User: The target is the CO-responsive transcriptional regulator RcoM from Rhodospirillum rubrum, HTH LytTR-type domain.

Target sequence: VPLGLGETTEFVDTAGVIYLEADGHYSRVHTAFGHSFCPLALAELERRLDPDQFLRVHRSYIVALAHVRAFRKRESGGLLVMDTGAGDLVPIGRAQVTRLRGLLAI

Starting antibody Fv, numbered sequentially along each chain: VH: QVQLVQSGAEVKKPGSSVKVSCKASGGIFENHPIHWVRQAPGQGLEWMGGILLIEDRIDYNQRFKGRVTITADESTSTAYMELSSLRSEDTAVYYCARGVGTSFTHSAFEYWGQGTLVTVSS VL: DIVMTQTPLSLSVTPGQPASISCRSSQSLLNDKGLTILHWYLQKPGQSPQLLIYFASKRESGVPDRFSGSGSGTDFTLKISRVEAEDVGVYYCMQTLQLPPTFGQGTKLEIK

A model of the two together, with the target as the first chain:
Amino acid sequence: VPLGLGETTEFVDTAGVIYLEADGHYSRVHTAFGHSFCPLALAELERRLDPDQFLRVHRSYIVALAHVRAFRKRESGGLLVMDTGAGDLVPIGRAQVTRLRGLLAI
Amino acid sequence: QVQLVQSGAEVKKPGSSVKVSCKASGGIFENHPIHWVRQAPGQGLEWMGGILLIEDRIDYNQRFKGRVTITADESTSTAYMELSSLRSEDTAVYYCARGVGTSFTHSAFEYWGQGTLVTVSS
Amino acid sequence: DIVMTQTPLSLSVTPGQPASISCRSSQSLLNDKGLTILHWYLQKPGQSPQLLIYFASKRESGVPDRFSGSGSGTDFTLKISRVEAEDVGVYYCMQTLQLPPTFGQGTKLEIK
């Protein structure tokens, strides 16, 4: 699914996006094989991305639900093991764990 | 932007200890590994250890045989490396570095501190 | 430990000419997801190392496109298509596939 990048429309294949990370006023896009710059803040990305496919799990992270490999429970919230080549971890808050489990009927 | 600022240069006697700090600004301190790498004068780079708070994980290079202790204080976004029982061979520049992703292994070290010169002289 | 061996250890290049640096690992750097866990750094005189290339071939943000990385398995190459004065320094390859992460010995690049 394409999404706009600033004043130039570039096609970003969201099927390859594993998670998005806040980077100041912008974002970093993480894929299986690297990372790239996105000129949109997470709040704007959250509004544009399909909520059935992406979830804001932390003030600094949006994850692609299809690319969550595992969940590790912690005292408060948890850690998501993402399907990046490096096996990146993304924190998830307590409020979002319940929602995530409902969405990830794996 | 992420920035790593290290404590200042130190001159130490053999047998003493040194503790180098690395304060991170920008980004999310606890989610990324902080690694320690040293470079003796005119020589290459040697990994000493690292810490990843989100996993409660600390790993050390066995070459230092328990002389290295790595800690971090999340509230001040500061990592520390302490090297004990100093020898003249420990004279080096000590760097902290932050991994690209949130994984302890497999990621490149993207951001580096400015380095801390530790001189061990008898 | 995975041993990383760089060649040459020193390189002197006329400005505008290409340069090539090899790095060999003592075992494969391919992980089980098909990603090659090999990175390249430049340490300019008096500075900290800076990341150039990660995952063997991916250029870090802000790195000029005259730098490229290639290779797989145990043999890797960093190329500079047109060497500039600002490229002087020591180049290191590094693996992070296994603990401890290990670096090559470095390749010093100088301008003729």

Advisor: All structures and binding outcomes discussed here are computed predictions, not measurements.

User: What does heavy Ser103→Met + light Lys33→Gln + light Phe55→Thr do?

Advisor: Heavy Ser103 hydrogen-bonds to target Ala86, Gly87 and Asp88, light Lys33 forms a salt bridge with target Asp83, and light Phe55 rests against target Phe33. The modelled interaction gets weaker, so the starting design remains the baseline. Methionine lies along the target loop without hydrogen bonds, glutamine loses the bridge, and threonine makes no lasting contact. Any of these losses could be responsible.

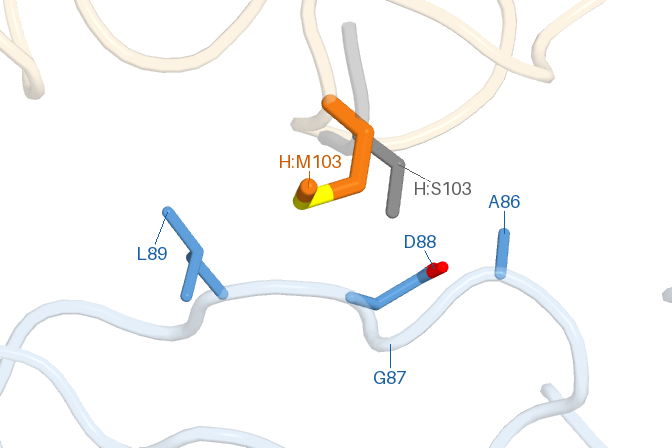
Heavy Ser103→Met beside target Ala86 through Leu89, with the old side chain gray, the new one orange and target residues blue. Throughout, dashed lines are the polar contacts of just the one model drawn; the text goes by what most predictions agree on, which may be fewer bonds.

User: And heavy Ser103→Asn + light Tyr54→Asn?

Advisor: The serine holds that same loop, while light Tyr54 lies against target Gly34 and His35, bonding to the latter's backbone. Again the modelled interaction weakens, and the baseline stays. Heavy Asn103 keeps only the bond to target Ala86, and light Asn54 hardly reaches target His35. Small, polar serine may fit the loop better, though the missing tyrosine could also matter.

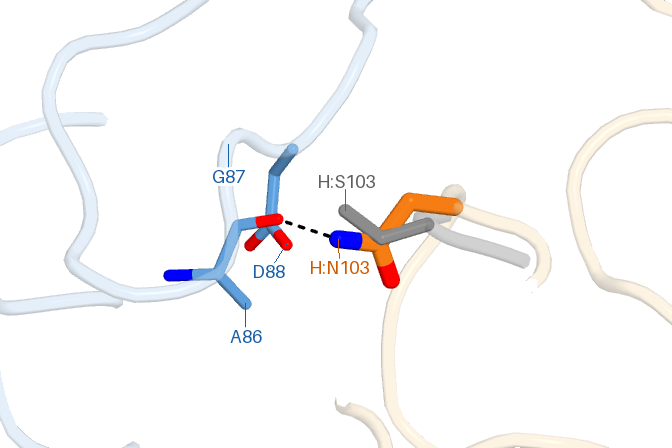
Heavy Ser103→Asn beside target Ala86, Gly87 and Asp88.

User: How about heavy Ile28→Thr + heavy Ser107→Pro?

Advisor: The isoleucine contacts target Ser60, and the serine grazes target Ala86 and Asp88. This candidate's modelled interaction is slightly stronger, making it the baseline. Threonine only brushes the target, while proline settles against target Ala86. Proline might also stiffen heavy CDR3, but neither change is tested alone.

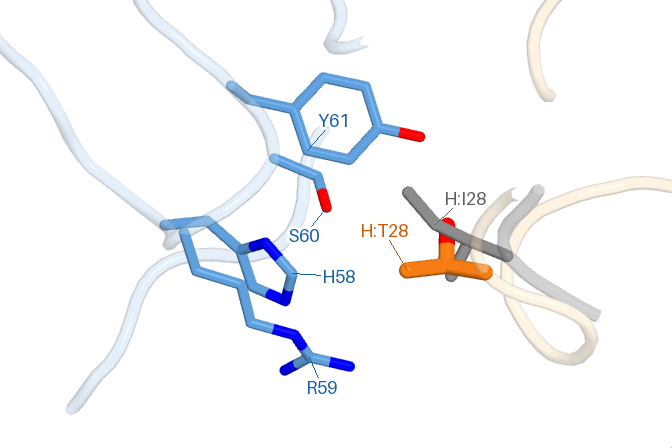
Heavy Ile28→Thr near target His58 through Tyr61.

User: What happens with light Lys33→Asp alone?

Advisor: The lysine pairs with target Asp83 and touches target Gly85, but sits near the similarly positive target Arg69. Reversing its charge weakens the modelled interaction, so lysine stays. Aspartate pairs with target Arg69 instead, which apparently fails to make up for the original bridge.

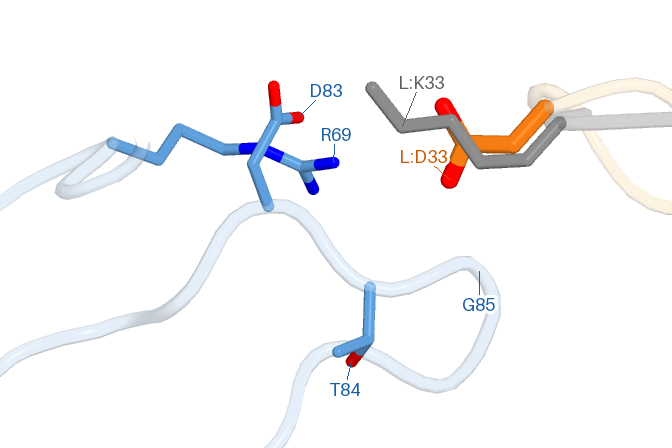
Light Lys33→Asp among target Arg69, Asp83, Thr84 and Gly85.

User: What of heavy Tyr111→Trp + light Asn31→Asp + light Tyr54→Asn?

Advisor: The old residues hydrogen-bond to target Arg28, Gly85 and His35, respectively. The modelled interaction is about unchanged, and the baseline stands. Tryptophan loses steady contact, aspartate only skims target Gly85, and asparagine bonds to target His35. The antibody also shifts, and new contacts elsewhere may offset the losses.

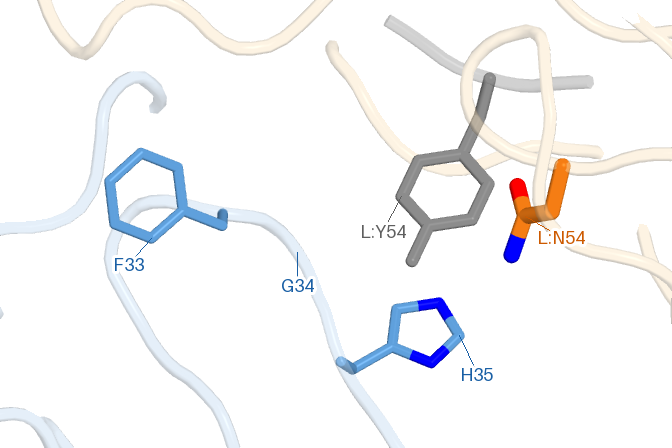
Light Tyr54→Asn beside target Phe33, Gly34 and His35.

User: And heavy Ile54→Leu + heavy Val100→Leu + heavy His106→Val?

Advisor: The isoleucine touches target Leu79 and Pro91, the valine target His35, and the histidine target Ala86. Modelled strength holds roughly level, so nothing is carried forward. The replacements keep those partners, and heavy Leu54 adds target Leu89. Largely preserved packing probably explains the tie.

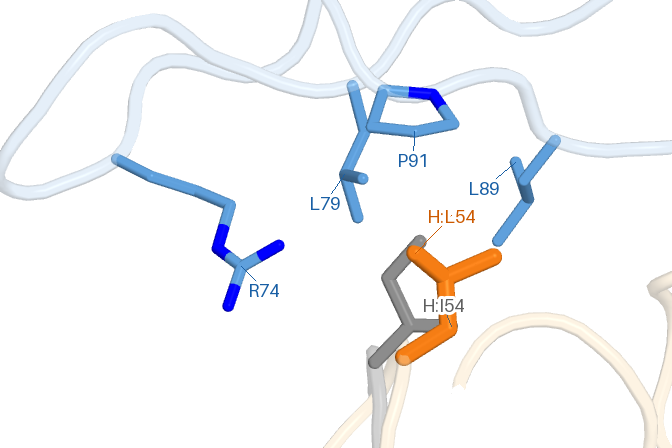
Heavy Ile54→Leu among target Arg74, Leu79, Leu89 and Pro91.

User: What does heavy Val100→Thr do?

Advisor: Valine sits against target His35. The modelled interaction gets slightly weaker, and valine stays. Threonine adds a hydrogen bond to target His35 and touches target Arg28, but contacts with target Leu89 and Pro91 are lost elsewhere. The new bond may not repay those losses and the cost of taking a hydroxyl out of water.

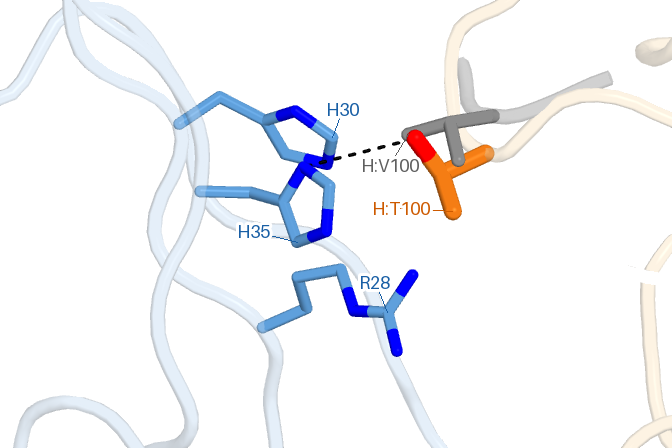
Heavy Val100→Thr near target Arg28, His30 and His35.

User: How does heavy Thr28→Leu + heavy Gly101→His + light Leu35→Val fare?

Advisor: Both heavy residues make only glancing contact, while light Leu35 leans on target Phe33 and Gly85. There is little difference in the modelled interaction, so the baseline holds. Heavy Leu28 reaches target Glu21 and heavy His101 meets target Ala86 and Asp88, but the shorter light Val35 loses target Phe33. Gains and losses plausibly cancel.

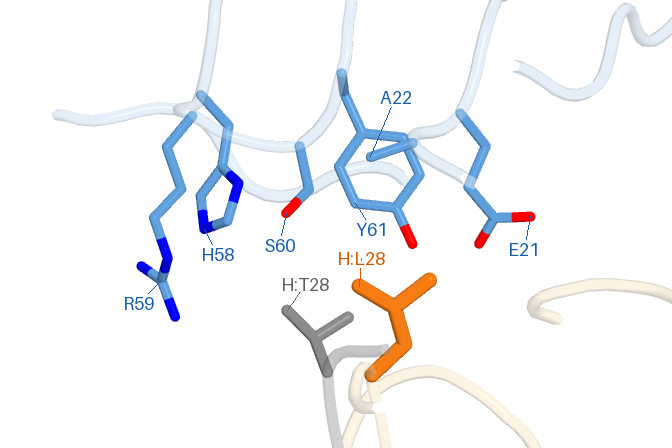
Heavy Thr28→Leu near target Glu21 and His58 through Tyr61.

User: And heavy Pro107→Ser + light Leu35→Ile?

Advisor: Proline contacts target Ala86, and leucine target Phe33 and Gly85. The modelled interaction stays about the same, and neither change is kept. Isoleucine preserves both contacts, while serine scarcely meets the target. This suggests the proline is not essential.

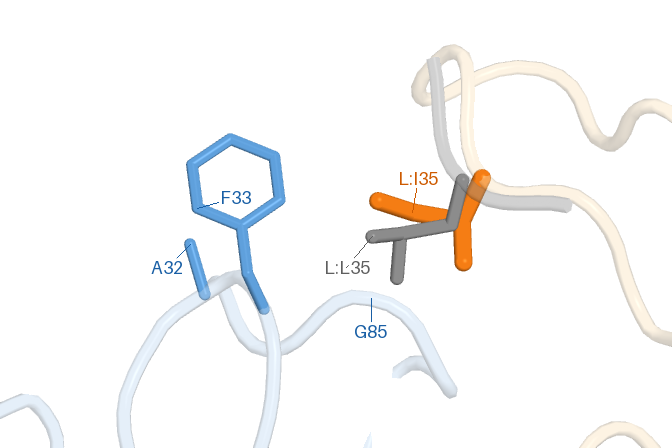
Light Leu35→Ile beside target Ala32, Phe33 and Gly85.

User: What about heavy Ile54→Leu + heavy Val100→Gly + light Leu35→Lys?

Advisor: The isoleucine contacts target Leu79 and Pro91, the valine target His35, and the leucine target Phe33 and Gly85. A weaker modelled interaction leaves the baseline in place. Heavy Leu54 again adds target Leu89, but glycine and lysine give up packing with target His35 and Phe33 for hydrogen bonds to target Arg28 and Ala32. The lost nonpolar contact is a likely cause.

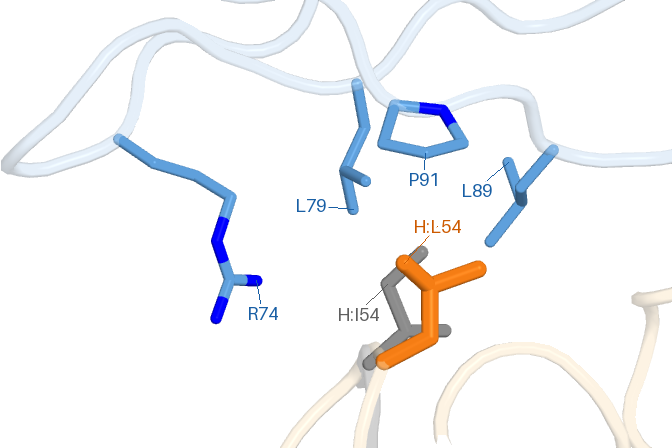
Heavy Ile54→Leu with target Arg74, Leu79, Leu89 and Pro91.

User: And heavy Ile54→Leu + heavy Gly99→Pro + heavy Thr102→Gly?

Advisor: The isoleucine has those same partners, the glycine has no stable one, and the threonine touches target Leu89 and bonds to its backbone. The modelled interaction gets slightly stronger, and this candidate becomes the baseline. Leucine spans target Leu79, Leu89 and Pro91, proline makes no lasting contact, and the new glycine only brushes the target. Several contacts disappear, so contacts alone do not explain the gain; a reshaped heavy CDR3 might.

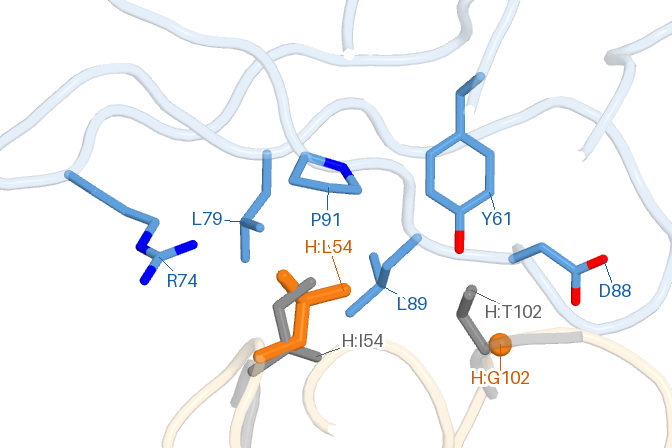
Heavy Ile54→Leu + heavy Thr102→Gly around target Leu79, Asp88, Leu89 and Pro91.

User: What does heavy Asn31→Ser do?

Advisor: Asparagine hydrogen-bonds to target Tyr61 and nestles against it and target Pro91. With serine the modelled interaction is stronger, so the change joins the baseline. Those contacts persist, while heavy Thr28 gains a bond to target Ser60, heavy Leu54 reaches target Val90, and heavy Asp56 forms a salt bridge with target Arg74. The smaller side chain may let the neighbouring loops seat better.

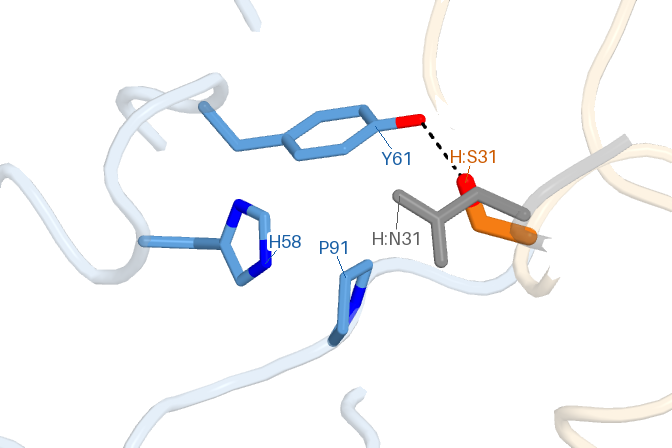
Heavy Asn31→Ser beside target His58, Tyr61 and Pro91.

User: How about heavy Gly102→Thr + heavy Thr105→Pro + heavy His106→Glu?

Advisor: The glycine now bonds backbone to backbone with target Leu89; the threonine grazes target Ala86, and the histidine rests on it. The modelled interaction becomes far weaker, and the baseline stays. Heavy Thr102 bonds to target Asp88 and Leu89, but proline and glutamate make little or no contact, and heavy CDR2 loses target Arg74 and Val90. Proline may distort the loop, or glutamate may suit this partly acidic surface poorly.

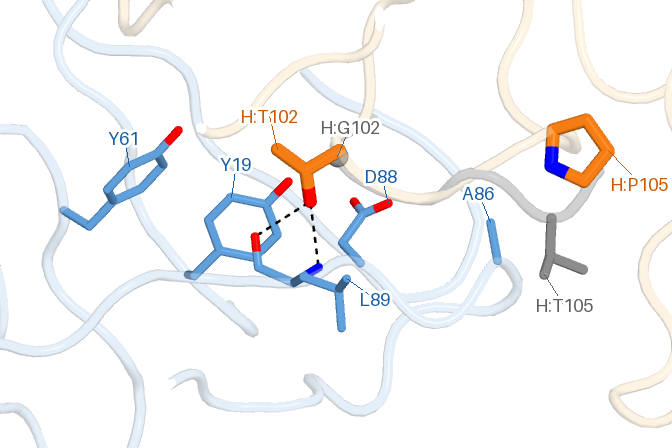
Heavy Gly102→Thr + heavy Thr105→Pro near target Ala86, Asp88 and Leu89.

User: And heavy Gly102→Asp + heavy Thr105→Asp + light Lys33→Glu?

Advisor: The glycine bonds to target Leu89, the threonine skims target Ala86, and the lysine lies near target Arg69. This candidate is much weaker in its modelled interaction and is dropped. Its predicted placement is too uncertain to read contacts from. Repulsion from target Asp83 and Asp88 is one possible cause.

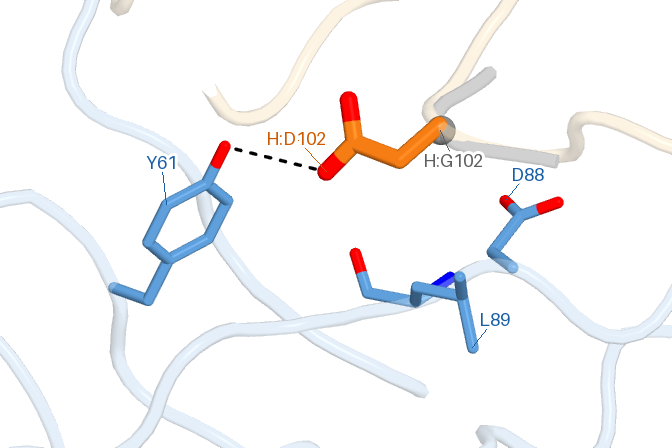
Heavy Gly102→Asp with target Tyr61, Asp88 and Leu89.

User: What of heavy Thr28→Ser + heavy His32→Phe + heavy Gly101→Asn?

Advisor: The threonine hydrogen-bonds to target Ser60 and the histidine to target Glu21, while the glycine brushes target Tyr19 and Asp88. The modelled interaction weakens greatly, so the baseline is kept. Asparagine bonds to target Asp88, but both original bonds vanish, as does the one from heavy Ser31 to target Tyr61. Phenylalanine lies against target Glu21 with no polar group to offer. Disruption of this CDR1 network probably contributes, though no change is isolated.

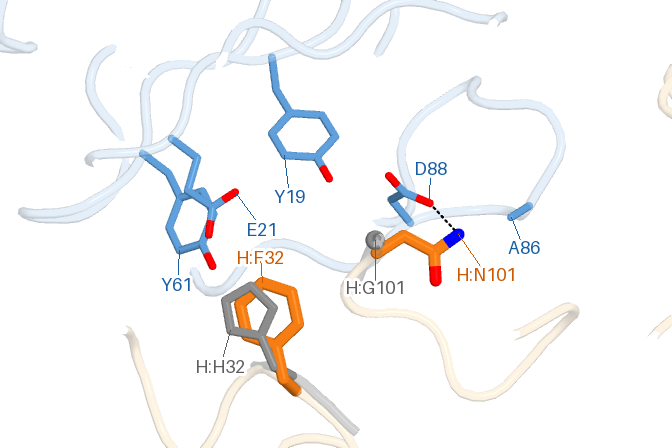
Heavy His32→Phe + heavy Gly101→Asn near target Tyr19, Glu21, Tyr61 and Asp88.

User: Which design is best overall?

Advisor: It carries heavy Ile28→Thr + heavy Asn31→Ser + heavy Ile54→Leu + heavy Gly99→Pro + heavy Thr102→Gly + heavy Ser107→Pro, with the light chain unchanged. Its interface is confidently predicted, and its modelled interaction is far stronger than the starting design's.

Its sequence: VH: QVQLVQSGAEVKKPGSSVKVSCKASGGTFESHPIHWVRQAPGQGLEWMGGILLLEDRIDYNQRFKGRVTITADESTSTAYMELSSLRSEDTAVYYCARPVGGSFTHPAFEYWGQGTLVTVSS VL: DIVMTQTPLSLSVTPGQPASISCRSSQSLLNDKGLTILHWYLQKPGQSPQLLIYFASKRESGVPDRFSGSGSGTDFTLKISRVEAEDVGVYYCMQTLQLPPTFGQGTKLEIK

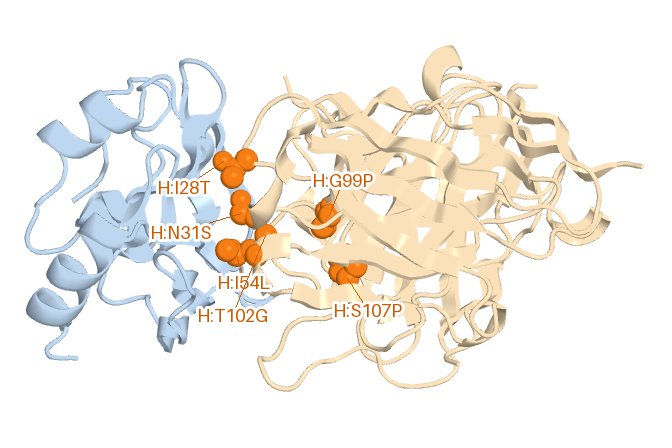
The whole final complex, with the target pale blue, the antibody pale orange and side chains that differ from the start as orange spheres.

User: What does this target want from a binder?

Advisor: The predictions favor a polar heavy CDR1, with heavy Thr28, Ser31 and His32 bonding to target Ser60, Tyr61 and Glu21. That small serine is the only gain traced to a single change. In CDR2, they favor nonpolar heavy Leu54 on the patch around target Leu79, Leu89 and Pro91, with acidic heavy Glu55 and Asp56 facing target Arg72 and Arg74.

In CDR3, the favored design puts small heavy Gly102 and Ser103 against the target backbone, nonpolar heavy Val100 on target His35, and heavy Glu110 and Tyr111 at target Arg28. On the light chain, the predictions prefer lysine to aspartate at position 33 and accept leucine or isoleucine at 35.

They disfavor threonine at heavy 100 slightly. They also disfavor combinations that enlarge heavy Ser103, strip nonpolar packing from heavy 100 and light 35, add acids to heavy CDR3, or remove heavy CDR1's hydrogen bonds.